# Designing a nanobody against UPF0235 protein glr3835

Our target is UPF0235 protein glr3835, from Gloeobacterales.

Target sequence: MRSPLPPMPDPEAFPPGAVSVDAGGITLTVWAQPRASCSEVVGWQQNAFKVRLAAPPVEGKANAECVALIAAFFGVPRRQVSLVQGQQGRHKKIRIEAPADLLLVALQKLS

Starting nanobody, numbered sequentially along the chain: QVQLVESGGGLVQPGRSLRLSCAASGYDISDSILAWYRQAPGKQRELVASILPAGITAYADSVKGRFTISRDNGKNTVYLQMNSLKPEDTAVYYCNVGFSTYWGQGTQVTVSS

A model of the two together, with the target as the first chain:
Amino acid sequence: MRSPLPPMPDPEAFPPGAVSVDAGGITLTVWAQPRASCSEVVGWQQNAFKVRLAAPPVEGKANAECVALIAAFFGVPRRQVSLVQGQQGRHKKIRIEAPADLLLVALQKLS
Amino acid sequence: QVQLVESGGGLVQPGRSLRLSCAASGYDISDSILAWYRQAPGKQRELVASILPAGITAYADSVKGRFTISRDNGKNTVYLQMNSLKPEDTAVYYCNVGFSTYWGQGTQVTVSS
């Protein structure tokens, strides 16, 4: 018998507009800093979920690296992570298709 | 097909320890978020502990300081070390790979004086 997952952290526990939740996962607003010395998740910084990307911001390379970095960080298959907004900017909306309760708990731990 | 097999449960007295194991097959856990859930009779299943590929862990408030989640990628296995067990920890324990809807039968933990 399958029961509902435990209550999830309230999206309001995160900076405004940073996390939205639906039945299939979350959408995370990421602030991406390109041309860094290495690619890494920084975490919550100044009301934004920040990542650093080694790739330059050209020809979608930074976008692809951002998606790959988020997928690896949360341990979900790359195909379940996509860029849904912000192709041309540093503020990117990244959709993650995975159980929201696990994602939100992990995000909250990083603050 | 992903299969998750939990083991290590049992009947123990309060204050004792148990170590649960979850062997995964059909799926490589190395790059996945992993979790333990539990369900007591008449209660909803609750998240107990989780661990990211990078090793960041999170715990339910009710088990912090007493339970430790870990993984052994070489054995494709996730563990839950449960110390200072209380009657309130009595439940069936299930492991889960982060995005999987697959659940095994779980392993029963009963803490009774």

Every structure and every effect on binding here comes from computation, not from experiment.

## S50D and G98A

We alter the binder by S50D in CDR2 and G98A in CDR3, and its predicted grip loosens sharply. Binder S50 grazes target L102 and V105, while G98 grazes target P99 and L102. The variant has no reliable placement. Aspartate beside greasy side chains may be costly, but we cannot separate the two changes. The starting design remains our reference.

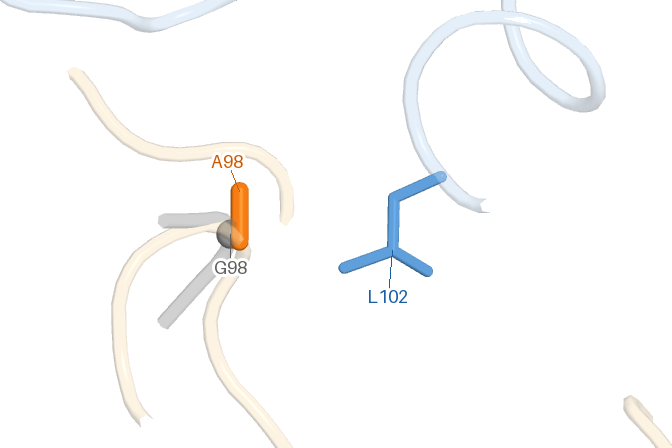
G98A beside target L102, with the old side chain gray, the new one orange and target residues blue. These views use one predicted model apiece and draw its polar contacts as dashes; the text counts only contacts that most of the models share.

## A35M, I56V and G98L

The variant with A35M, I56V and G98L is predicted to bind far less tightly than the reference. Binder A35, in CDR1, rests against target L102, and I56, in CDR2, brushes target F73, K109 and L110. No trustworthy pose emerges. Methionine and leucine both add bulk near target L102, so crowding is one possibility.

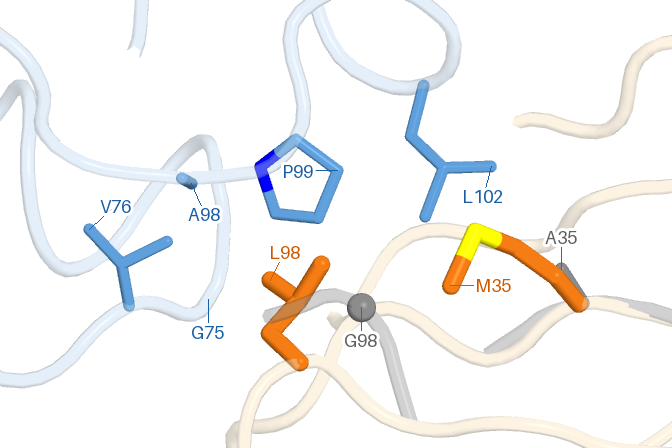
G98L and A35M, laid onto the earlier pose, near target V76, P99 and L102.

## I56A and A58Q

As far as predicted binding goes, I56A with A58Q is detrimental. In the reference, binder A58 sits against target K109, and I56 lightly meets the same helix. One change removes hydrophobic surface and the other adds a long polar side chain. With the variant's pose uncertain, we cannot say which matters.

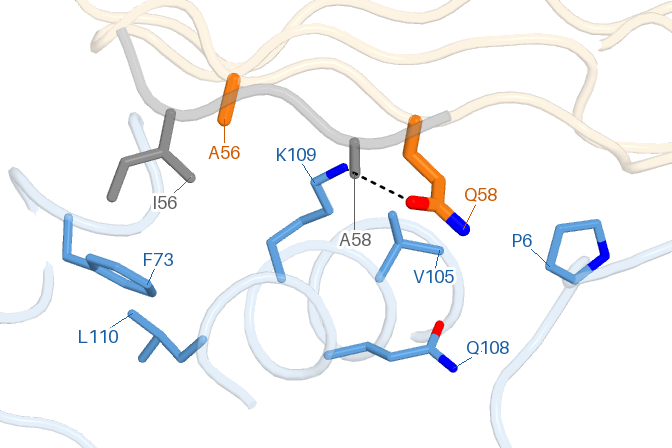
A58Q and I56A near target F73, V105, K109 and L110.

## D31S, I33M and P53W

For this binder, D31S, I33M and P53W together hinder predicted binding. In CDR1, D31 skims target G75 and V76, and I33 leans on target L102. In CDR2, P53 fits against target F74 and G75. The variant finds no dependable pose, perhaps because tryptophan is too large for the proline's place.

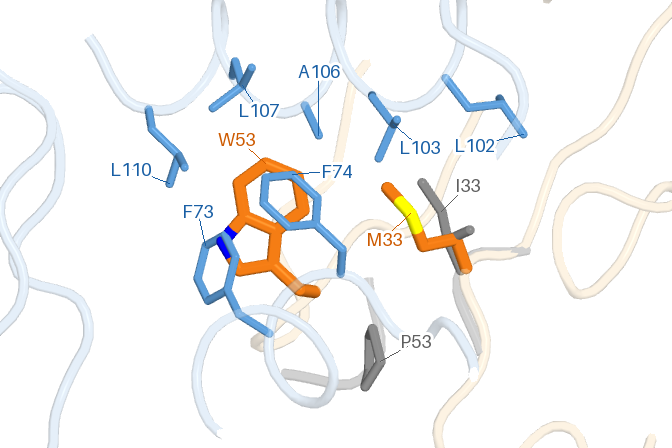
P53W and I33M, laid onto the earlier pose, near target F73, F74 and L102.

## I33V and T101E

Now we make I33V and T101E, and the modelled grip tightens. The binder shifts, and position 33 trades its contact with target L102 for a backbone-to-backbone hydrogen bond with target G75. Binder I56 settles against target L110, while F99 gains target L102 and gives up P77. Position 101, in CDR3, has no steady partner before or after, so the shift may explain the gain. This variant becomes the reference.

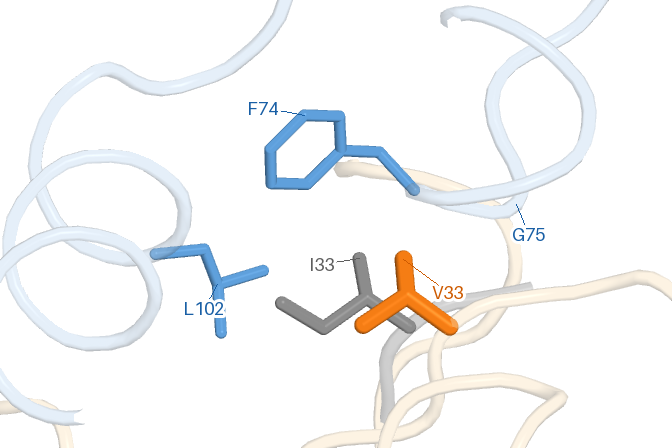
I33V near target F74, G75 and L102.

## L52I and P53T

The L52I and P53T variant is expected to bind much more weakly than the reference. Binder L52 lies against target F74 and A106, next to P53 on target F74 and G75. The variant cannot be placed reliably. Both replacements branch close to the backbone, and losing proline frees the loop, so CDR2 may no longer match this surface.

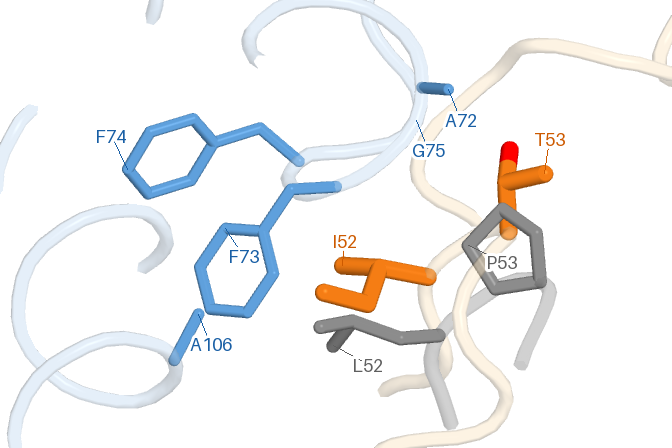
L52I and P53T near target F73, F74, G75 and A106.

## L52Y and G98S

For computed binding, L52Y with G98S is unfavorable. Tyrosine puts a larger, rigid ring where leucine meets target F74 and A106. Serine replaces a glycine that now grazes target G75, P77 and Q80. The ring may fit poorly, though the pose is too uncertain to show it.

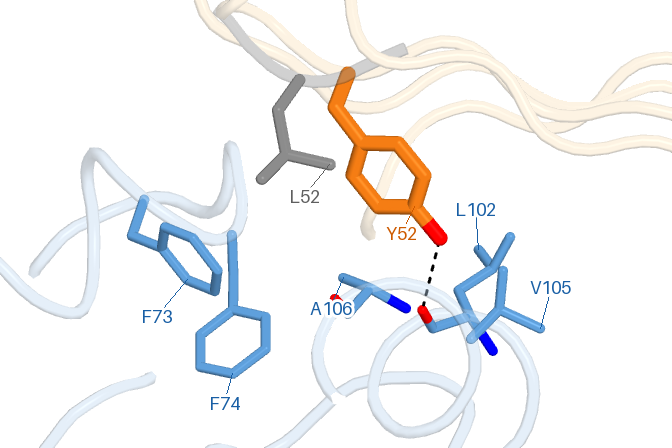
L52Y near target F73, F74, V105 and A106.

## V33M, T57A and F99A

Together, V33M, T57A and F99A greatly help predicted binding. Binder M33 keeps the backbone hydrogen bond to target G75 and adds packing against target F74 and L102, as suits a flexible, nonpolar side chain. Position 57 only brushes target K109 either way.

Binder F99 presses on target V76, A98, P99 and L102, whereas alanine touches them lightly. Binder I56 and A58 also ease off target L110 and V105. Methionine is a plausible contributor, but it appeared in an earlier losing combination, so context seems to matter. We carry all three changes into the new reference.

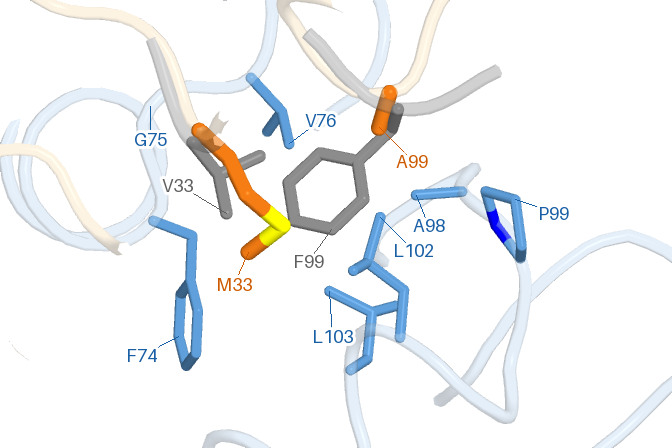
F99A and V33M near target F74, V76, P99 and L102.

## S32T and G98S

We introduce S32T and G98S, and the predicted grip stays about as it was. Position 32, in CDR1, grazes target G75 with either side chain. Binder S98 turns a glancing contact into a hydrogen bond with the backbone of target G75. That may merely replace a bond to water. We keep the reference.

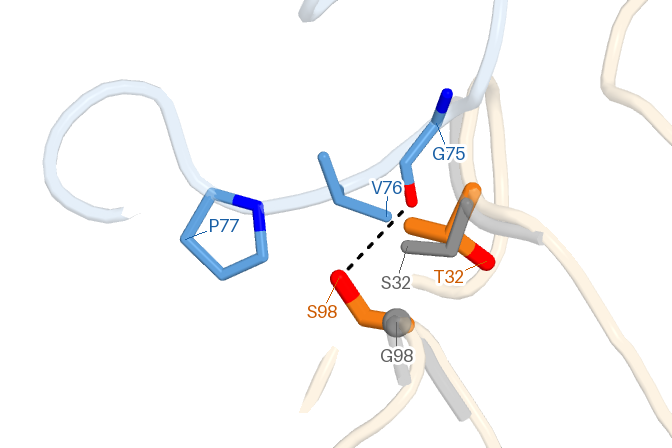
G98S and S32T near target G75, V76 and P77.

## A57P and G98T

The A57P and G98T variant is predicted to bind about as tightly as the reference. Proline brushes target K109 just as alanine does. Binder T98 reaches target L102, and A58 regains target V105. These added contacts bring no clear benefit, and neither change is kept.

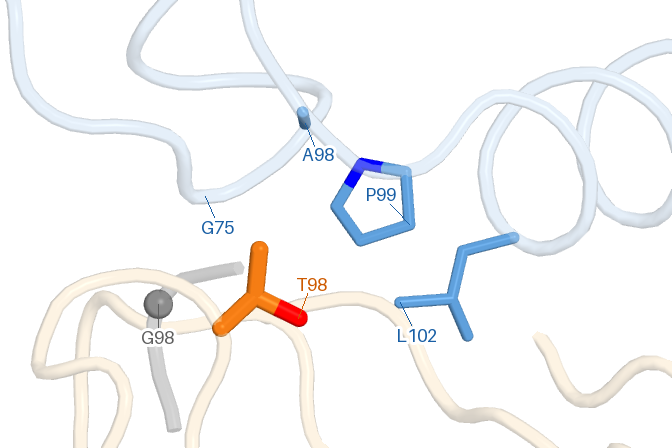
G98T near target G75, A98, P99 and L102.

## L52Y and P53L

Where predicted binding is concerned, L52Y with P53L is highly detrimental. The pose shifts, and position 52 leaves target F73 and F74. Its tyrosine lies along target V105, A106 and L110 and hydrogen-bonds to the backbone of target L102. Leucine at 53 loses the proline's seat on target F74 and G75, only skimming A72, F73 and L110.

Binder A35 gains target L102, and the backbone of A99 bonds to target Q80. Apparently these gains cannot replace CDR2's fit against the phenylalanines.

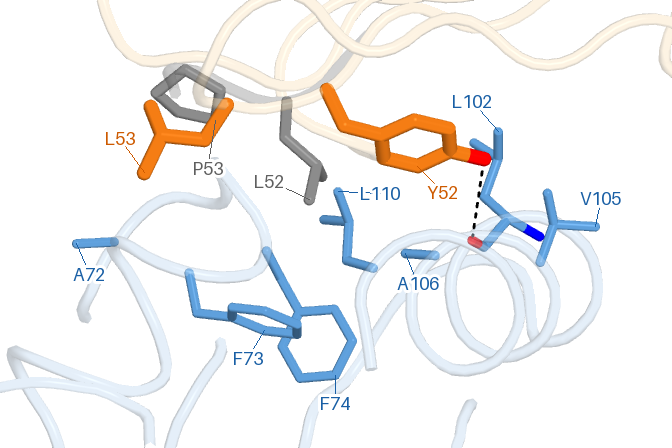
L52Y and P53L near target F73, F74, L102 and A106.

## L52R, P53L and G98N

For this binder, L52R, P53L and G98N severely hinder computed binding. Arginine brings charge to where leucine meets target F73, F74 and A106, and the proline is gone again. No credible pose remains. Disruption of CDR2 is a likely cause, which tells us little about asparagine at 98.

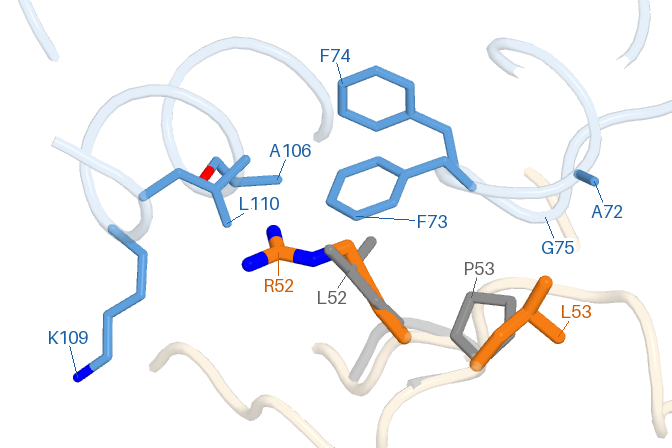
L52R and P53L, laid onto the earlier pose, near target F73, F74 and A106.

## S32D and P53N

With S32D and P53N, the modelled grip loosens greatly. Binder S32 grazes target G75, while P53 nestles against target F74 and G75. The variant's placement is unresolved. A charge at 32 and an amide at 53 may both be awkward beside this uncharged patch.

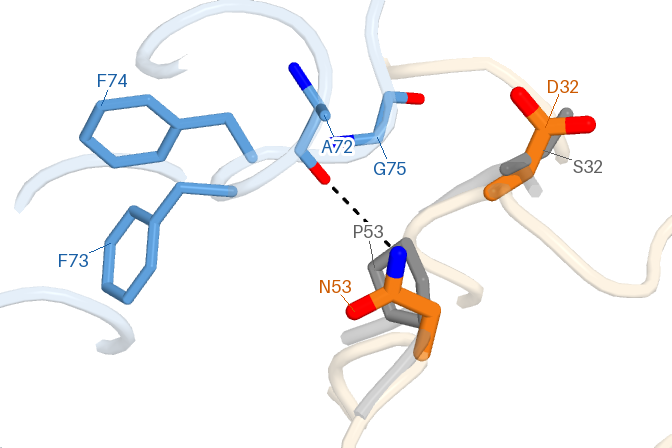
S32D and P53N near target F73, F74 and G75.

## G98N and S100G

The G98N and S100G variant is predicted to bind more tightly than the reference. Binder N98 rests against target P77, which glycine only grazed. Position 100 goes from no steady contact to brushing target P99 and L102. Binder A99 also closes on target V76, and A58 on target K109. Glycine's flexibility may let CDR3 settle, though the credit belongs to the pair. This is our new reference.

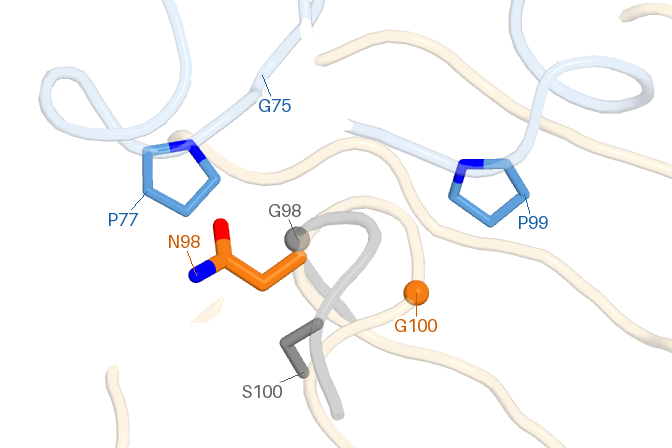
G98N and S100G near target G75, P77 and P99.

## S50T and E101L

As for expected binding, S50T with E101L is neutral. Threonine's extra methyl group firms up a faint contact with target L102. In the reference, binder E101 now forms a salt bridge with target R79, which leucine only skims. The gain and loss may cancel, or both may be small. The reference stands.

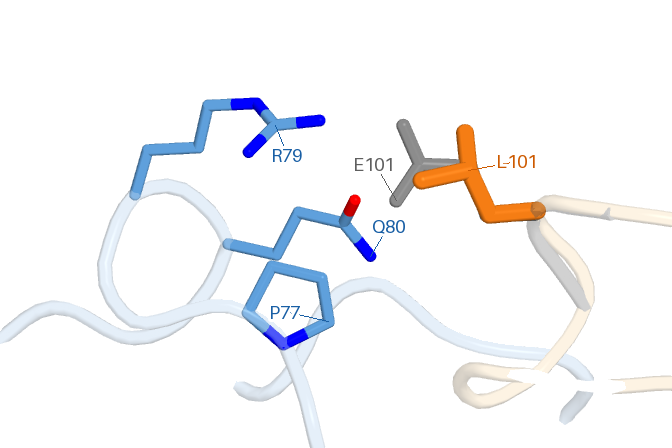
E101L near target P77, R79 and Q80.

## N98Y and G100Y

Here, N98Y and G100Y strongly hinder predicted binding. Binder Y98 leaves target P77 for target A98 and P99, while Y100 finds no steady partner. Binder L52 gains target A106, but M33 loses its packing against target G75, and A99 against target V76. The bulky rings seem to unsettle neighboring contacts.

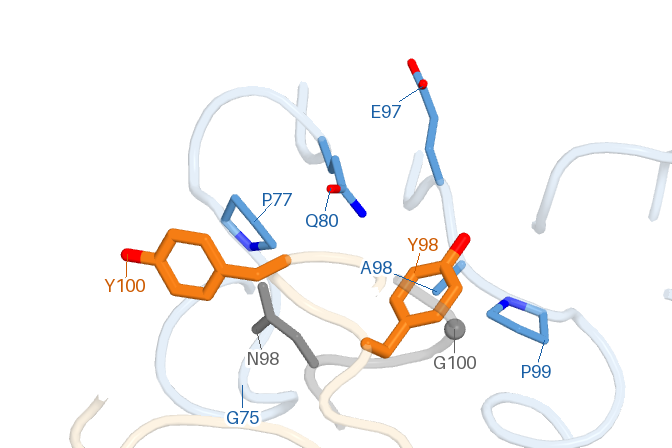
N98Y and G100Y near target P77, A98 and P99.

## L52I and I56G

We change the binder by L52I and I56G, and its computed grip slackens markedly. Isoleucine at 52 keeps target F73 but loses F74. Binder I56 lies against target L110, and glycine leaves that position without steady contact. Both changes give up hydrophobic packing, which probably explains the drop.

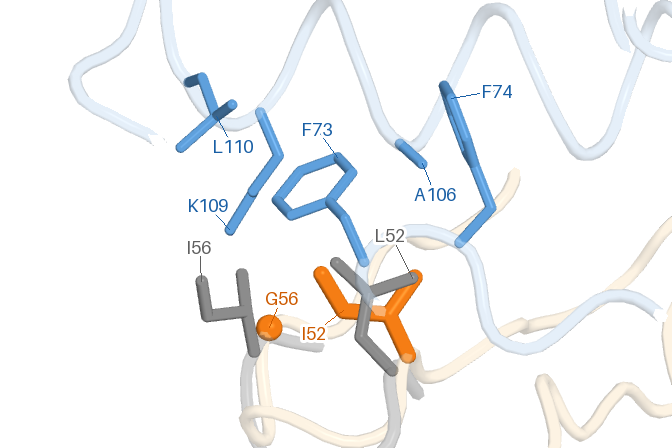
L52I and I56G near target F73, F74 and L110.

## S32I and A58V

The S32I and A58V variant is predicted to bind far more weakly than the reference. Position 32 still grazes target G75, and position 58 still meets target V105 and K109. Binder L52 gains target A106, while M33 loses its packing against target G75. These modest differences do not readily explain so large a loss.

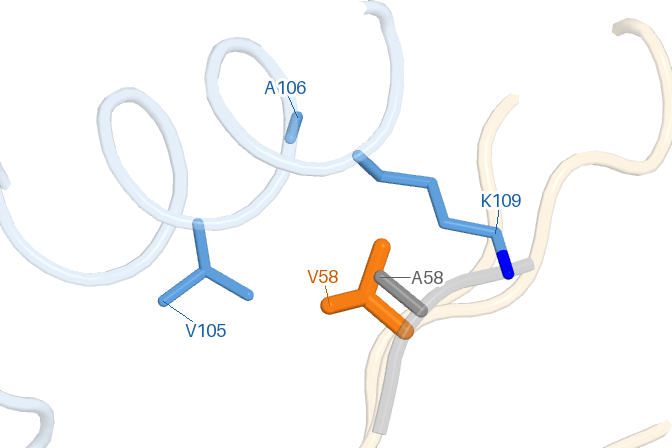
A58V near target V105, A106 and K109.

## S32T and G100E

For modelled binding, S32T with G100E is very harmful. Threonine grazes target G75 as serine does. Glutamate presses against target P99, which glycine only brushed, and binder L52 gains target A106. However, M33 loses its packing against target G75, and framework Y37 loses its hydrogen bond to target D101. Since S32T appeared in a neutral pair earlier, suspicion falls on glutamate, whose charge finds no partner.

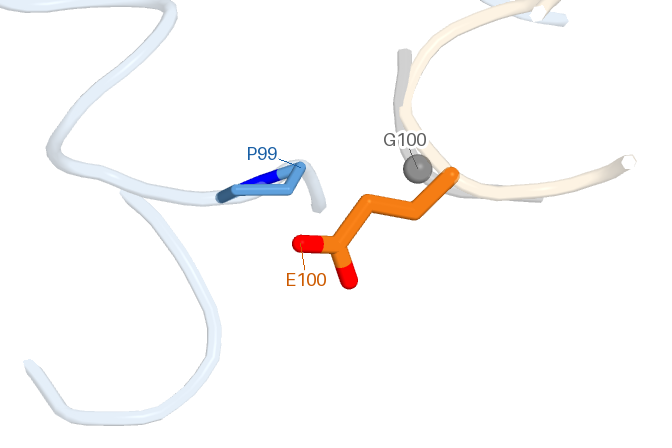
G100E beside target P99.

## What this target wants

The best design is the reference reached with G98N and S100G. It differs from the start by I33M, T57A, G98N, F99A, S100G and T101E, and it is predicted to bind far better, with a confidently modelled interface.

Final sequence: QVQLVESGGGLVQPGRSLRLSCAASGYDISDSMLAWYRQAPGKQRELVASILPAGIAAYADSVKGRFTISRDNGKNTVYLQMNSLKPEDTAVYYCNVNAGEYWGQGTQVTVSS

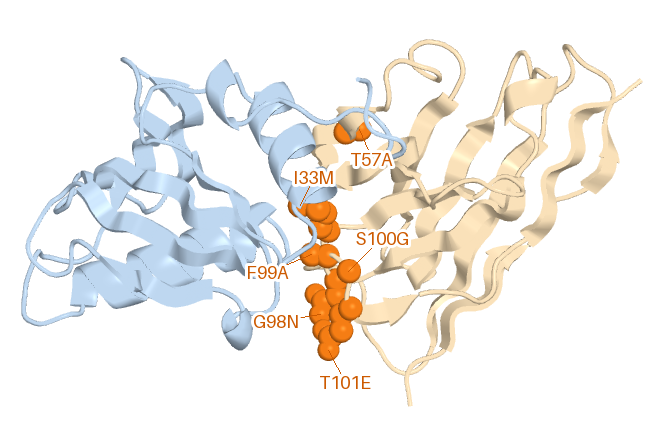
The final complex, with the target pale blue, the binder pale orange and side chains that differ from the start as orange spheres.

The predictions favor a close hydrophobic fit around target F73, F74, G75 and L102. Binder M33 supplies a flexible nonpolar side chain and a backbone hydrogen bond. Binder L52 and P53 cover the phenylalanines, and every variant replacing either fares worse, although always with another change alongside.

Along the target's last helix, the predictions favor hydrophobic I56 against L110 and small A58 against V105 and K109. The binder's framework contributes L47 against target D101, L102 and V105, and Y37 hydrogen-bonded to target D101.

In CDR3, they favor modest side chains: N98 against target P77, A99 against target V76, and glycine at 100. Binder E101 pairs with target R79, though that bridge appears dispensable when S50T accompanies its loss.

The combinations to avoid, on these predictions, reshape binder positions 52 and 53, trim 56, enlarge 58, or put large side chains at 98 and 100. A new contact is a poor trade when it costs the existing fit around target F74 and G75.